Mutations in an antibody Fv modelled against a bacterial acylphosphatase

The starting design is an antibody Fv whose VH and VL domains lie across a helix and the adjoining strands of a bacterial acylphosphatase. All structures and binding effects described here are computed, so however plausible they seem, none has been measured.

Target: MQGAVLIEARRIRVTGRVQGVGFRYFSCEQARRQGLLGWVQNEPDGAVTGWLQGNTEAVQRMLLWLEQGPDAARVLLLEVETCELDPGLQGFDIRR

Starting design: VH: EVQLVESGGGLVQPGGSLRLSCAASGFDVRYKEMHWVRQAPGKGLEWVASIRLTRGETSYADSVKGRFTISADTSKNTAYLQMNSLRAEDTAVYYCARKMVLFLDYWGQGTLVTVSS VL: DIQMTQSPSSLSASVGDRVTITCRASQSIRSYLAWYQQKPGKAPKLLIYSASSLYSGVPSRFSGSRSGTDFTLTISSLQPEDFATYYCQQYYSLPFTFGQGTKVEIK

Co-folded model of the target and the binder:
């Protein structure tokens, strides 16, 4: 029942016990179910970063999911920044 | 469970000061933005101030800039609103609220501040 | 600052009625709009975020929609516990701003 679909992009950084707990796998599954484009990636300092692009409502639902994370994770902080759309994204992937 | 409890309201004369407290439980104020929103008697809601400790950032509504200061004490898991140079138009119920991601999801029950002679 | 104009200021309806409340933003806020319910003497409670997403634990009779800068909260079948004042709020940019409220009274 919404009007025109609004597309947005967000860069994320997730801090806490978020590596080695399936965080990227489950995040990727969730993002794909919600029709999002982008990626998630482990950082050397223990954080997970990512890019979420798609329908504004789907992005916000995904962000709400990321605050909790999968059962094995302990999300301490989720940081979110607005980004310009990346027209080159074709799916949602786990990056090395 | 998330809970926010405000305190410190009361009756004060114009020009006076009060400090409001917002004691949080069920989450760590270090990692969530904390906001103050007020509601004058019989009126709507007005955003007042916010603090984001991870970035050292505070923001204020124009109506309170220079008079109010938001702060937090992580050891007590409590946010504060220091209100100076109070005016009659500052009379309101003051709510603290937590920002979840982008929106305010939990609110306290509020504390009444009355500014009158 | 982004102004939120809410209508009507009040309405009366019977249990079972469909109730519609509207809110207009003075400029684009995309879908960064929330709806709150406030009962007398209580804090606001979040109902809807992102214009149309139902917050956890909120009954499915509540729904939201957007058309441009016009936003609608709908209660599909009004219940006695829905007597309250409803506020829209934009969270696109600071300062956060609210509509002036709509008081829903049960006949």
């Amino acid at each position: 029942m919404q009007g025109a679909v609004l597309i947005e992009a967000r860069r994320i950084r997730v801090t806490g016990r978020v590596q080695g707990v399936g965080f990227r796998y489950f995040s990727c599954e969730q993002a794909r179910r919600q029709g999002l484009l982008g990626w998630v990636q482990n950082e050397p300092d223990g954080a997970v970063t990512g890019w979420l692009q798609g329908n504004t409502e789907a992005v916000q639902r995904m962000l709400l999911w990321l605050e909790q994370g999968p059962d094995a994770a302990r999300v301490l902080l989720l940081e979110v920044e607005t980004c310009e759309l990346d027209p080159g994204l074709q799916g949602f992937d786990i990056r090395r | 469970e998330v809970q926010l409890v405000e305190s410190g309201g009361g009756l004060v004369q114009p020009g006076g000061s009060l400090r409001l407290s917002c004691a949080a439980s069920g989450f760590d104020v270090r990692y969530k933005e904390m906001h103050w929103v007020r509601q004058a008697p019989g009126k709507g809601l007005e955003w007042v101030a916010s603090i984001r400790l991870t970035r050292g950032e505070t923001s204020y509504a124009d109506s309170v800039k220079g008079r109010f200061t938001i702060s937090a004490d992580t050891s007590k898991n409590t946010a504060y609103l220091q209100m100076n140079s109070l005016r009659a138009e500052d009379t309101a119920v003051y709510y603290c609220a937590r920002k979840m991601v982008l929106f305010l999801d939990y609110w306290g029950q509020g504390t009444l501040v009355t500014v009158s002679s | 600052d982004i102004q939120m104009t809410q209508s009507p200021s009040s309405l009366s309806a019977s249990v079972g009625d469909r109730v519609t409340i509207t809110c207009r933003a003075s400029q684009s806020i995309r879908s960064y709009l929330a709806w709150y319910q406030q009962k007398p003497g209580k804090a606001p409670k979040l109902l809807i975020y992102s214009a149309s997403s139902l917050y956890s634990g909120v009954p499915s009779r509540f729904s939201g929609s957007r058309s441009g800068t016009d936003f609608t909260l709908t209660i599909s079948s009004l219940q006695p516990e829905d007597f309250a004042t409803y506020y829209c709020q934009q969270y696109y940019s600071l300062p956060f701003t609210f509509g002036q409220g709509t008081k829903v009274e049960i006949k």

Numbering is sequential along each chain. Binder residues are marked VH or VL, and unmarked residues belong to the target.

In the starting model, CDR-H3 (VH Met100, Val101, Leu102 and Phe103) covers the helix face formed by Gln60, Leu63, Leu64 and Glu67, and VH Lys32 makes a salt bridge with Glu67. VH Tyr31 and Thr54 rest on the strand carrying Leu76 and Leu77. VL Ser50 and Tyr91 hydrogen-bond to Gln60, VL Ser52 and Ser53 to Glu57, and VL Tyr32 to Glu8 and Arg10. Each mutant is built on and compared with the current lead, initially this design.

1. VH R55K + VL S50I is predicted to boost binding and becomes the current lead. VH Arg55 has no stable contact, whereas the lysine forms a salt bridge with Glu81. In CDR-L2, the isoleucine gives up the serine's hydrogen bond to Gln60 but lies against Glu57, Gln60 and Arg61, whose aliphatic stems can suit a nonpolar partner. The hydrogen bond to Glu57 from VL Ser52 disappears, and one from VL Ser31 appears. Either mutation could supply the gain.

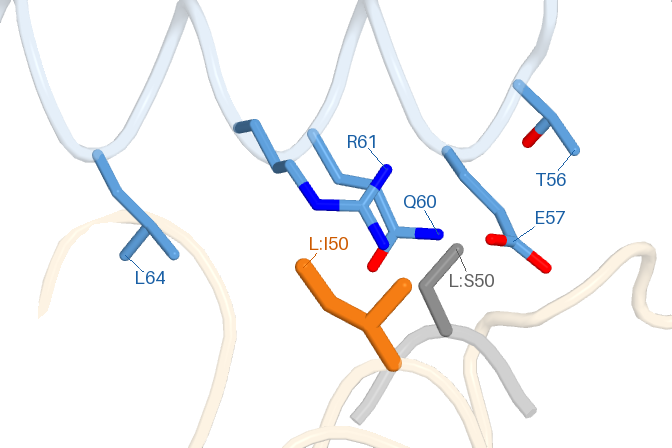
VL S50I beside Glu57, Gln60 and Arg61, with the old side chain in gray, the new one in orange and target residues in blue. In every panel, a dashed line is a polar contact in that particular model; the description keeps to bonds found in a majority of the models.

2. VH V101A is inferior by the score and is dropped. The valine sits among Leu63, Leu64, Glu67 and Leu78, between helix and strand. Alanine keeps the backbone hydrogen bond to Glu67 but packs only against Leu63, probably leaving this largely hydrophobic site underfilled.

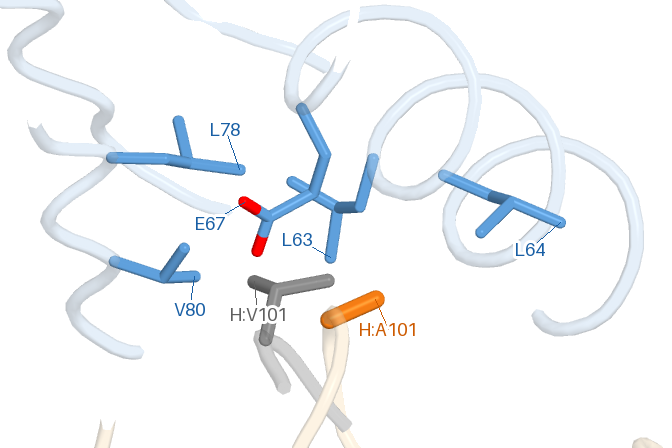
VH V101A with Leu63, Leu64, Glu67 and Leu78.

3. VL Y91I is predicted to diminish binding sharply and is set aside. The CDR-L3 tyrosine hydrogen-bonds to Gln60, which an isoleucine side chain cannot do. The mutant cannot be placed reliably on the target, so the loss of this bond, or of the ring that positions it, is an inferred cause.

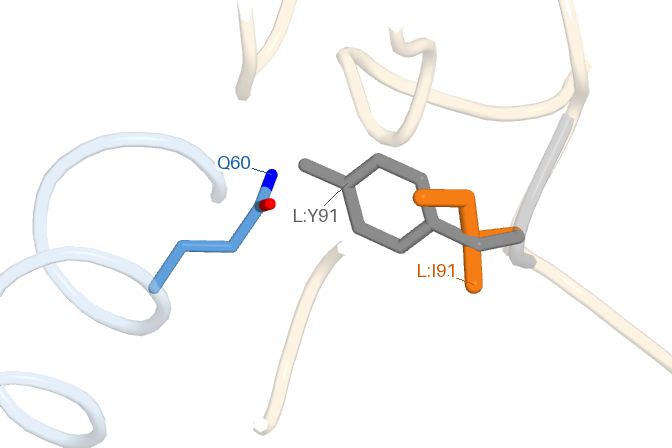
VL Y91I near Gln60, overlaid on the earlier design's pose.

4. With VH K32R + K55Y, binding is predicted to be much weaker, and the current lead stands. VH Arg32 preserves the salt bridge to Glu67. VH Tyr55 exchanges the bridge to Glu81 for packing and a hydrogen bond with Glu79, and VL Arg30 loses touch with Thr56. These modest changes do not readily explain so large a drop.

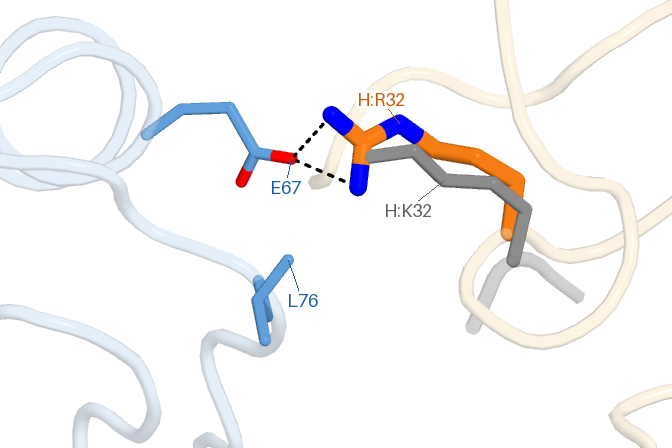
VH K32R with Glu67 and Leu76.

5. VH R52F + L102Q is far inferior by the score and is discarded. VH Arg52 has no lasting target contact, while VH Leu102 lies against Gln60 and Leu64. A polar amide may suit that surface poorly, but the mutant's pose is uncertain and the phenylalanine could also be responsible.

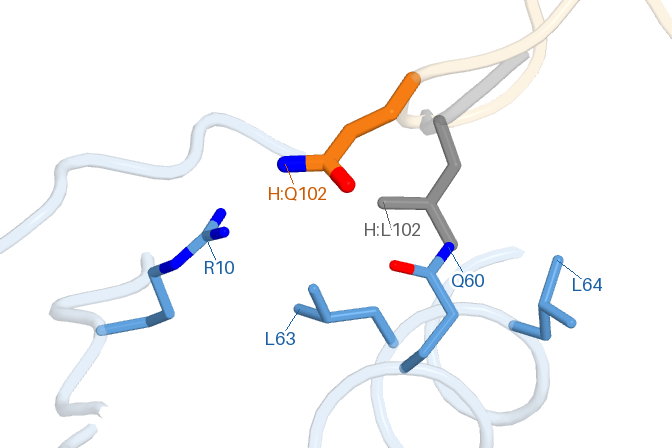
VH L102Q among Arg10, Gln60, Leu63 and Leu64.

6. VH M100F is predicted to bind much more weakly and is not kept. The methionine rests on Glu67, and the phenylalanine reaches Leu64 as well, so added contact does not guarantee a better design. A rigid ring may be hard to accommodate beside the glutamate, although the contacts do not establish this.

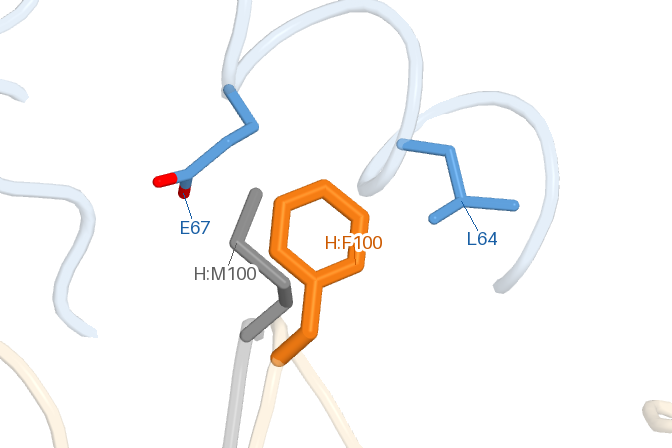
VH M100F beside Leu64 and Glu67.

7. VH Y31A + VL S53G + VL Y91N is predicted to diminish binding greatly and goes no further. The mutations remove the VH ring covering Leu76 and Leu77, a VL serine that only grazes Arg61, and the VL tyrosine bonded to Gln60. No dependable pose emerges. The result agrees with mutant 3 in pointing to VL Tyr91, but does not isolate it.

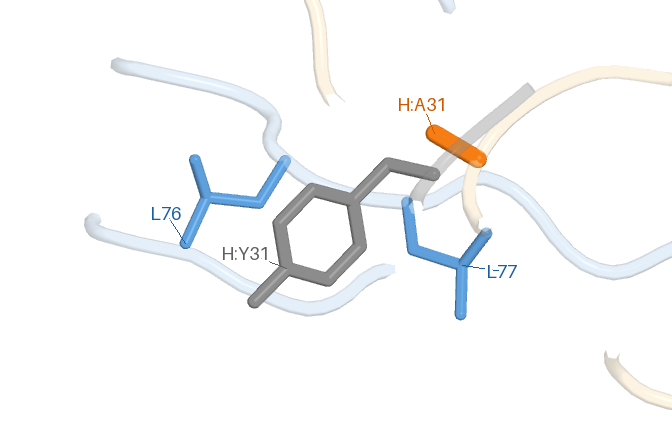
VH Y31A with Leu76 and Leu77.

8. VL R30L + S31T + S52R is superior by the score and becomes the current lead. VL Leu30 forgoes the arginine's salt bridge with Glu8 but packs against Leu6, Glu8 and Thr56. VL Thr31 loses the serine's hydrogen bond to Glu57, yet lies on Thr56 and Glu57 and bonds to Gln60. VL Arg52 replaces a serine lacking stable contact and forms a salt bridge with Glu57, despite the like charge of nearby Arg61. VH Tyr31 slips off Leu77. Closer packing and the new charge pair may both contribute.

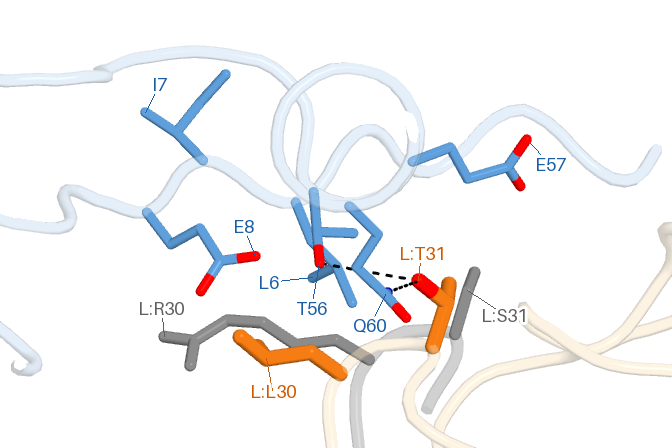
VL R30L + S31T with Leu6, Glu8, Thr56, Glu57 and Gln60.

9. For VL L30Y + T31R, the prediction is far weaker binding, and both mutations are dropped. Larger side chains replace the CDR-L1 pair fitted against Leu6, Glu8, Thr56, Glu57 and Gln60. Crowding is a possible cause, but the pose is too uncertain to show it.

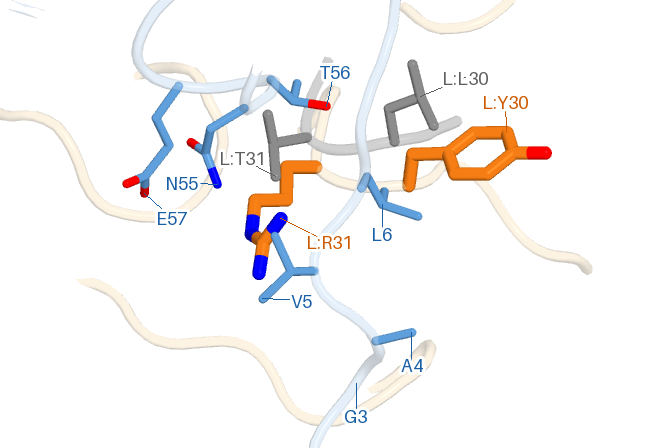
VL L30Y + T31R near Leu6, Asn55, Thr56 and Glu57.

10. VL Y92F leaves predicted binding essentially unchanged and is not adopted. Neither ring makes a persistent target contact, so the hydroxyl appears dispensable. VL Ile50 loses its contact with Arg61 at no evident cost.

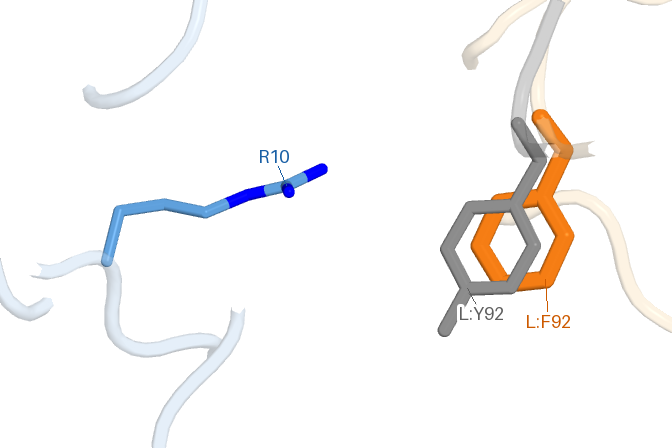
VL Y92F with Arg10.

11. VH M100R + V101T is about level by the score, and the current lead stays. VH Arg100 adds a salt bridge with Glu67 and packs against Leu64. VH Thr101, similar in shape to valine, keeps the backbone bond and the Leu78 contact and gains a hydrogen bond to Glu67, but leaves Leu63 and Leu64. Polar gains may offset the lost hydrophobic packing.

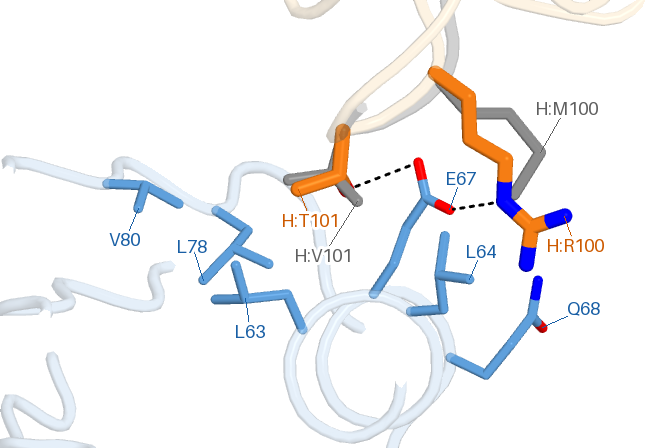
VH M100R + V101T with Leu63, Leu64, Glu67 and Leu78.

12. VH Y31E + K32I is predicted to bind far more weakly and is discarded. It removes the ring on Leu76 and the positive charge paired with Glu67, and makes CDR-H1 more negative beside an acidic residue. Either change could matter, and no trustworthy pose is available to separate them.

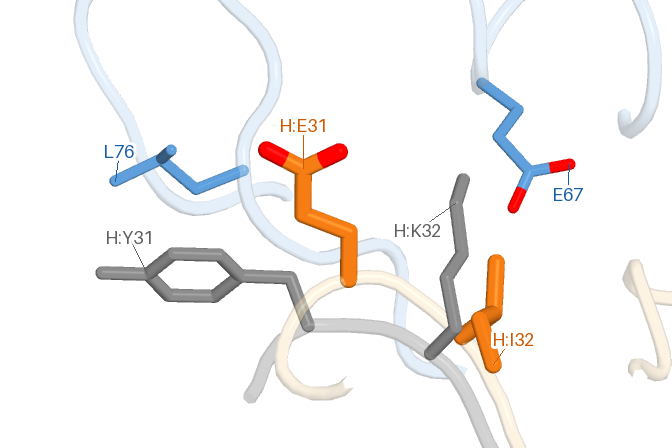
VH Y31E + K32I near Glu67 and Leu76, overlaid on the earlier design's pose.

13. VH Y31R + VH L102E + VL L30P is much inferior by the score and is not kept. VH Arg31 still touches Leu76. VH Glu102 abandons Gln60 and Leu64 for a salt bridge with Arg10, and VL Pro30 retains Leu6 and Thr56 but loses Glu8. VH Val101 also loses Leu78 and its backbone bond to Glu67, suggesting that the new charge pair cannot make up for an unsettled CDR-H3.

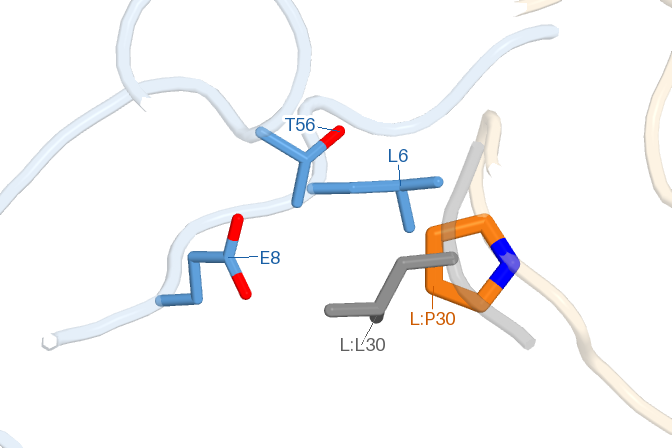
VL L30P with Leu6, Glu8 and Thr56.

14. VH Y31R + L102Y is predicted to diminish binding strongly and is set aside. VH Arg31 stays on Leu76 and bonds to the Val75 backbone, but approaches the positive Arg74. VH Tyr102 contacts Leu63 in place of Gln60 and Leu64, and VH Val101 loses Leu78. Charge repulsion or a displaced loop may outweigh the new contacts that VH Arg52 and Lys55 make with Leu77.

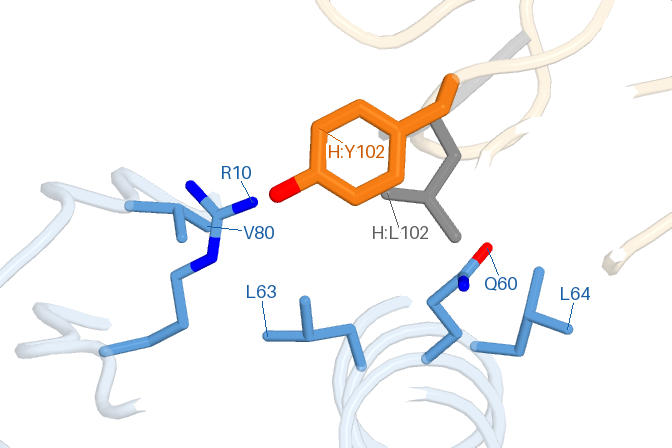
VH L102Y among Arg10, Gln60, Leu63 and Leu64.

15. VL T31A + Y32N is predicted to bind more weakly, leaving the current lead in place. The alanine only brushes Thr56, Glu57 and Gln60, which the threonine engages. The asparagine bonds to Gln60 but lacks the tyrosine's hydrogen bonds to Glu8 and Arg10, presumably being too short. VH Val101 also loses Leu64 and its backbone bond to Glu67.

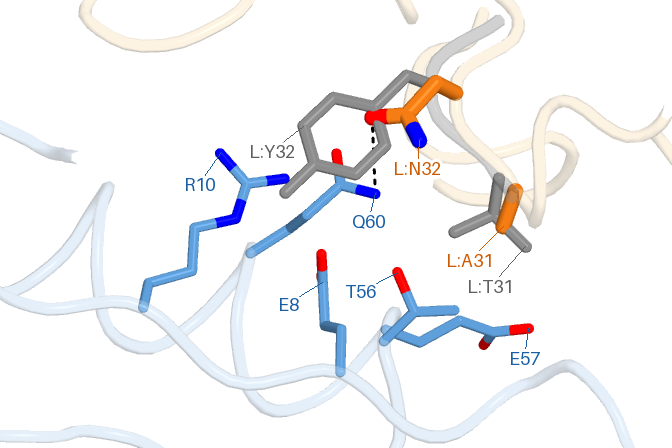
VL T31A + Y32N with Glu8, Arg10, Thr56, Glu57 and Gln60.

16. VH M100S is predicted to boost binding and becomes the current lead. The serine gives up the methionine's packing on Glu67 and only skims that residue and Leu64, so no new contact explains the gain. Together with mutants 6 and 11, this suggests that a small side chain lets CDR-H3 settle best, while long flexible ones are tolerated better than a ring.

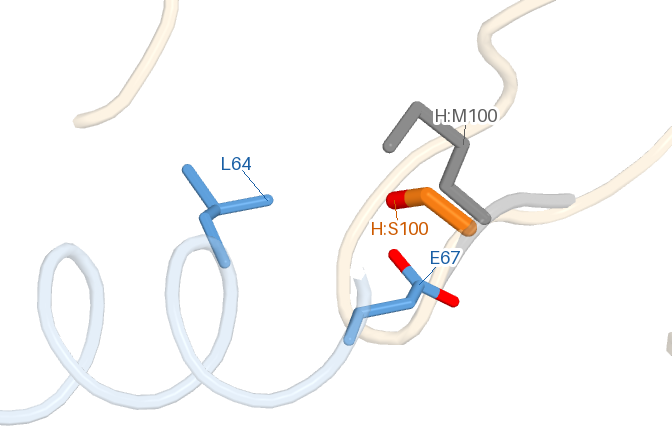
VH M100S beside Leu64 and Glu67.

17. VH S100H + VL Y32E is far inferior by the score and is dropped. The histidine puts a ring against Glu67. The glutamate forms a salt bridge with Arg10 but sits near the like-charged Glu8, whereas the neutral tyrosine bonds to both. VH Val101 loses Leu63, Leu64 and its backbone bond to Glu67. Both bulk and repulsion are plausible causes.

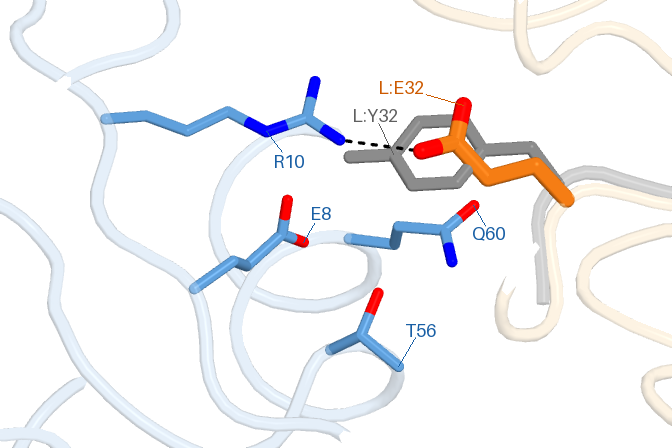
VL Y32E with Glu8, Arg10, Thr56 and Gln60.

18. VH V101I + L102Y is predicted to bind much more weakly and is not adopted. The isoleucine keeps the valine's contacts and extends to Val80, while the tyrosine keeps Gln60 and Leu64 and adds Leu63. The contacts do not account for the loss, though overfilling is conceivable. VH Tyr102 also features in mutant 14 but is never tested alone.

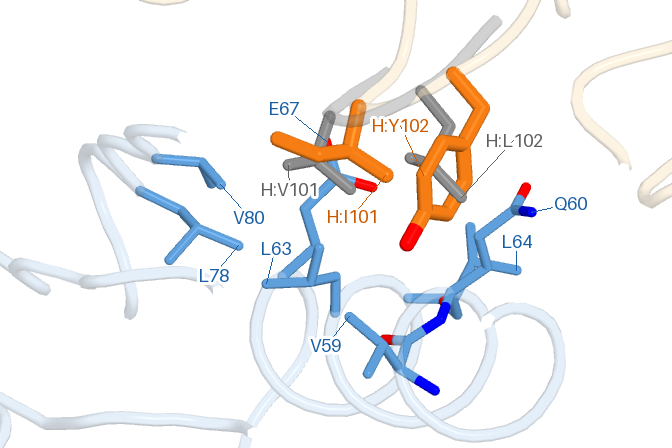
VH V101I + L102Y with Gln60, Leu63, Leu64, Glu67, Leu78 and Val80.

The best design is mutant 16, which carries VH R55K + M100S and VL R30L + S31T + S50I + S52R. It is far superior to the starting design by the score, and its interface is modelled with confidence, although the salt bridge from VH Lys55 to Glu81 is no longer among its contacts.

Final design: VH: EVQLVESGGGLVQPGGSLRLSCAASGFDVRYKEMHWVRQAPGKGLEWVASIRLTKGETSYADSVKGRFTISADTSKNTAYLQMNSLRAEDTAVYYCARKSVLFLDYWGQGTLVTVSS VL: DIQMTQSPSSLSASVGDRVTITCRASQSILTYLAWYQQKPGKAPKLLIYIARSLYSGVPSRFSGSRSGTDFTLTISSLQPEDFATYYCQQYYSLPFTFGQGTKVEIK

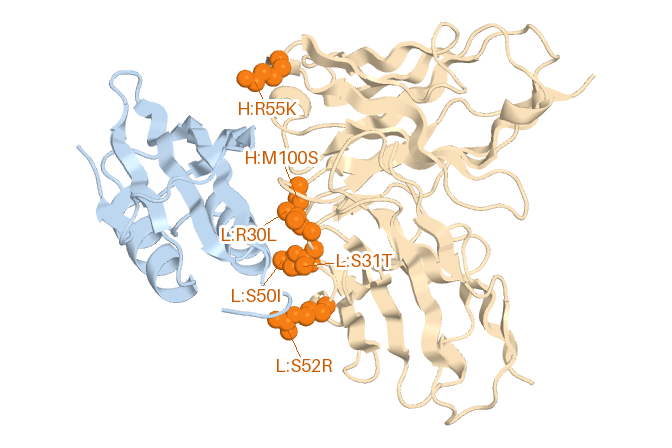
The final complex, with the target in pale blue, the binder in pale orange and side chains that differ from the start as orange spheres.

For this target, the predictions favor medium-sized aliphatic side chains on the patch formed by Leu63, Leu64 and Leu78. VH Val101 and Leu102 fill that role, supported by VH Phe103 and VL Tyr49 on Leu64, with a small residue at VH position 100. Around the patch, they favor keeping VL Tyr91 bonded to Gln60, VL Tyr32 spanning Glu8 and Arg10, VH Lys32 paired with Glu67 and VH Tyr31 on Leu76. Toward Leu6, Thr56 and Glu57, the preferred arrangement combines the packing of VL Leu30, Thr31 and Ile50 with the positive charge of VL Arg52.

Single mutations argue against phenylalanine at VH 100, alanine at VH 101 and isoleucine at VL 91. Combined mutations argue, less conclusively, against polar or aromatic replacements at VH 102, bulky residues at VL 30 and 31, and like charges beside Glu8 or Arg74. Throughout, the predictions favor side chains that fit their site over those that merely add contacts.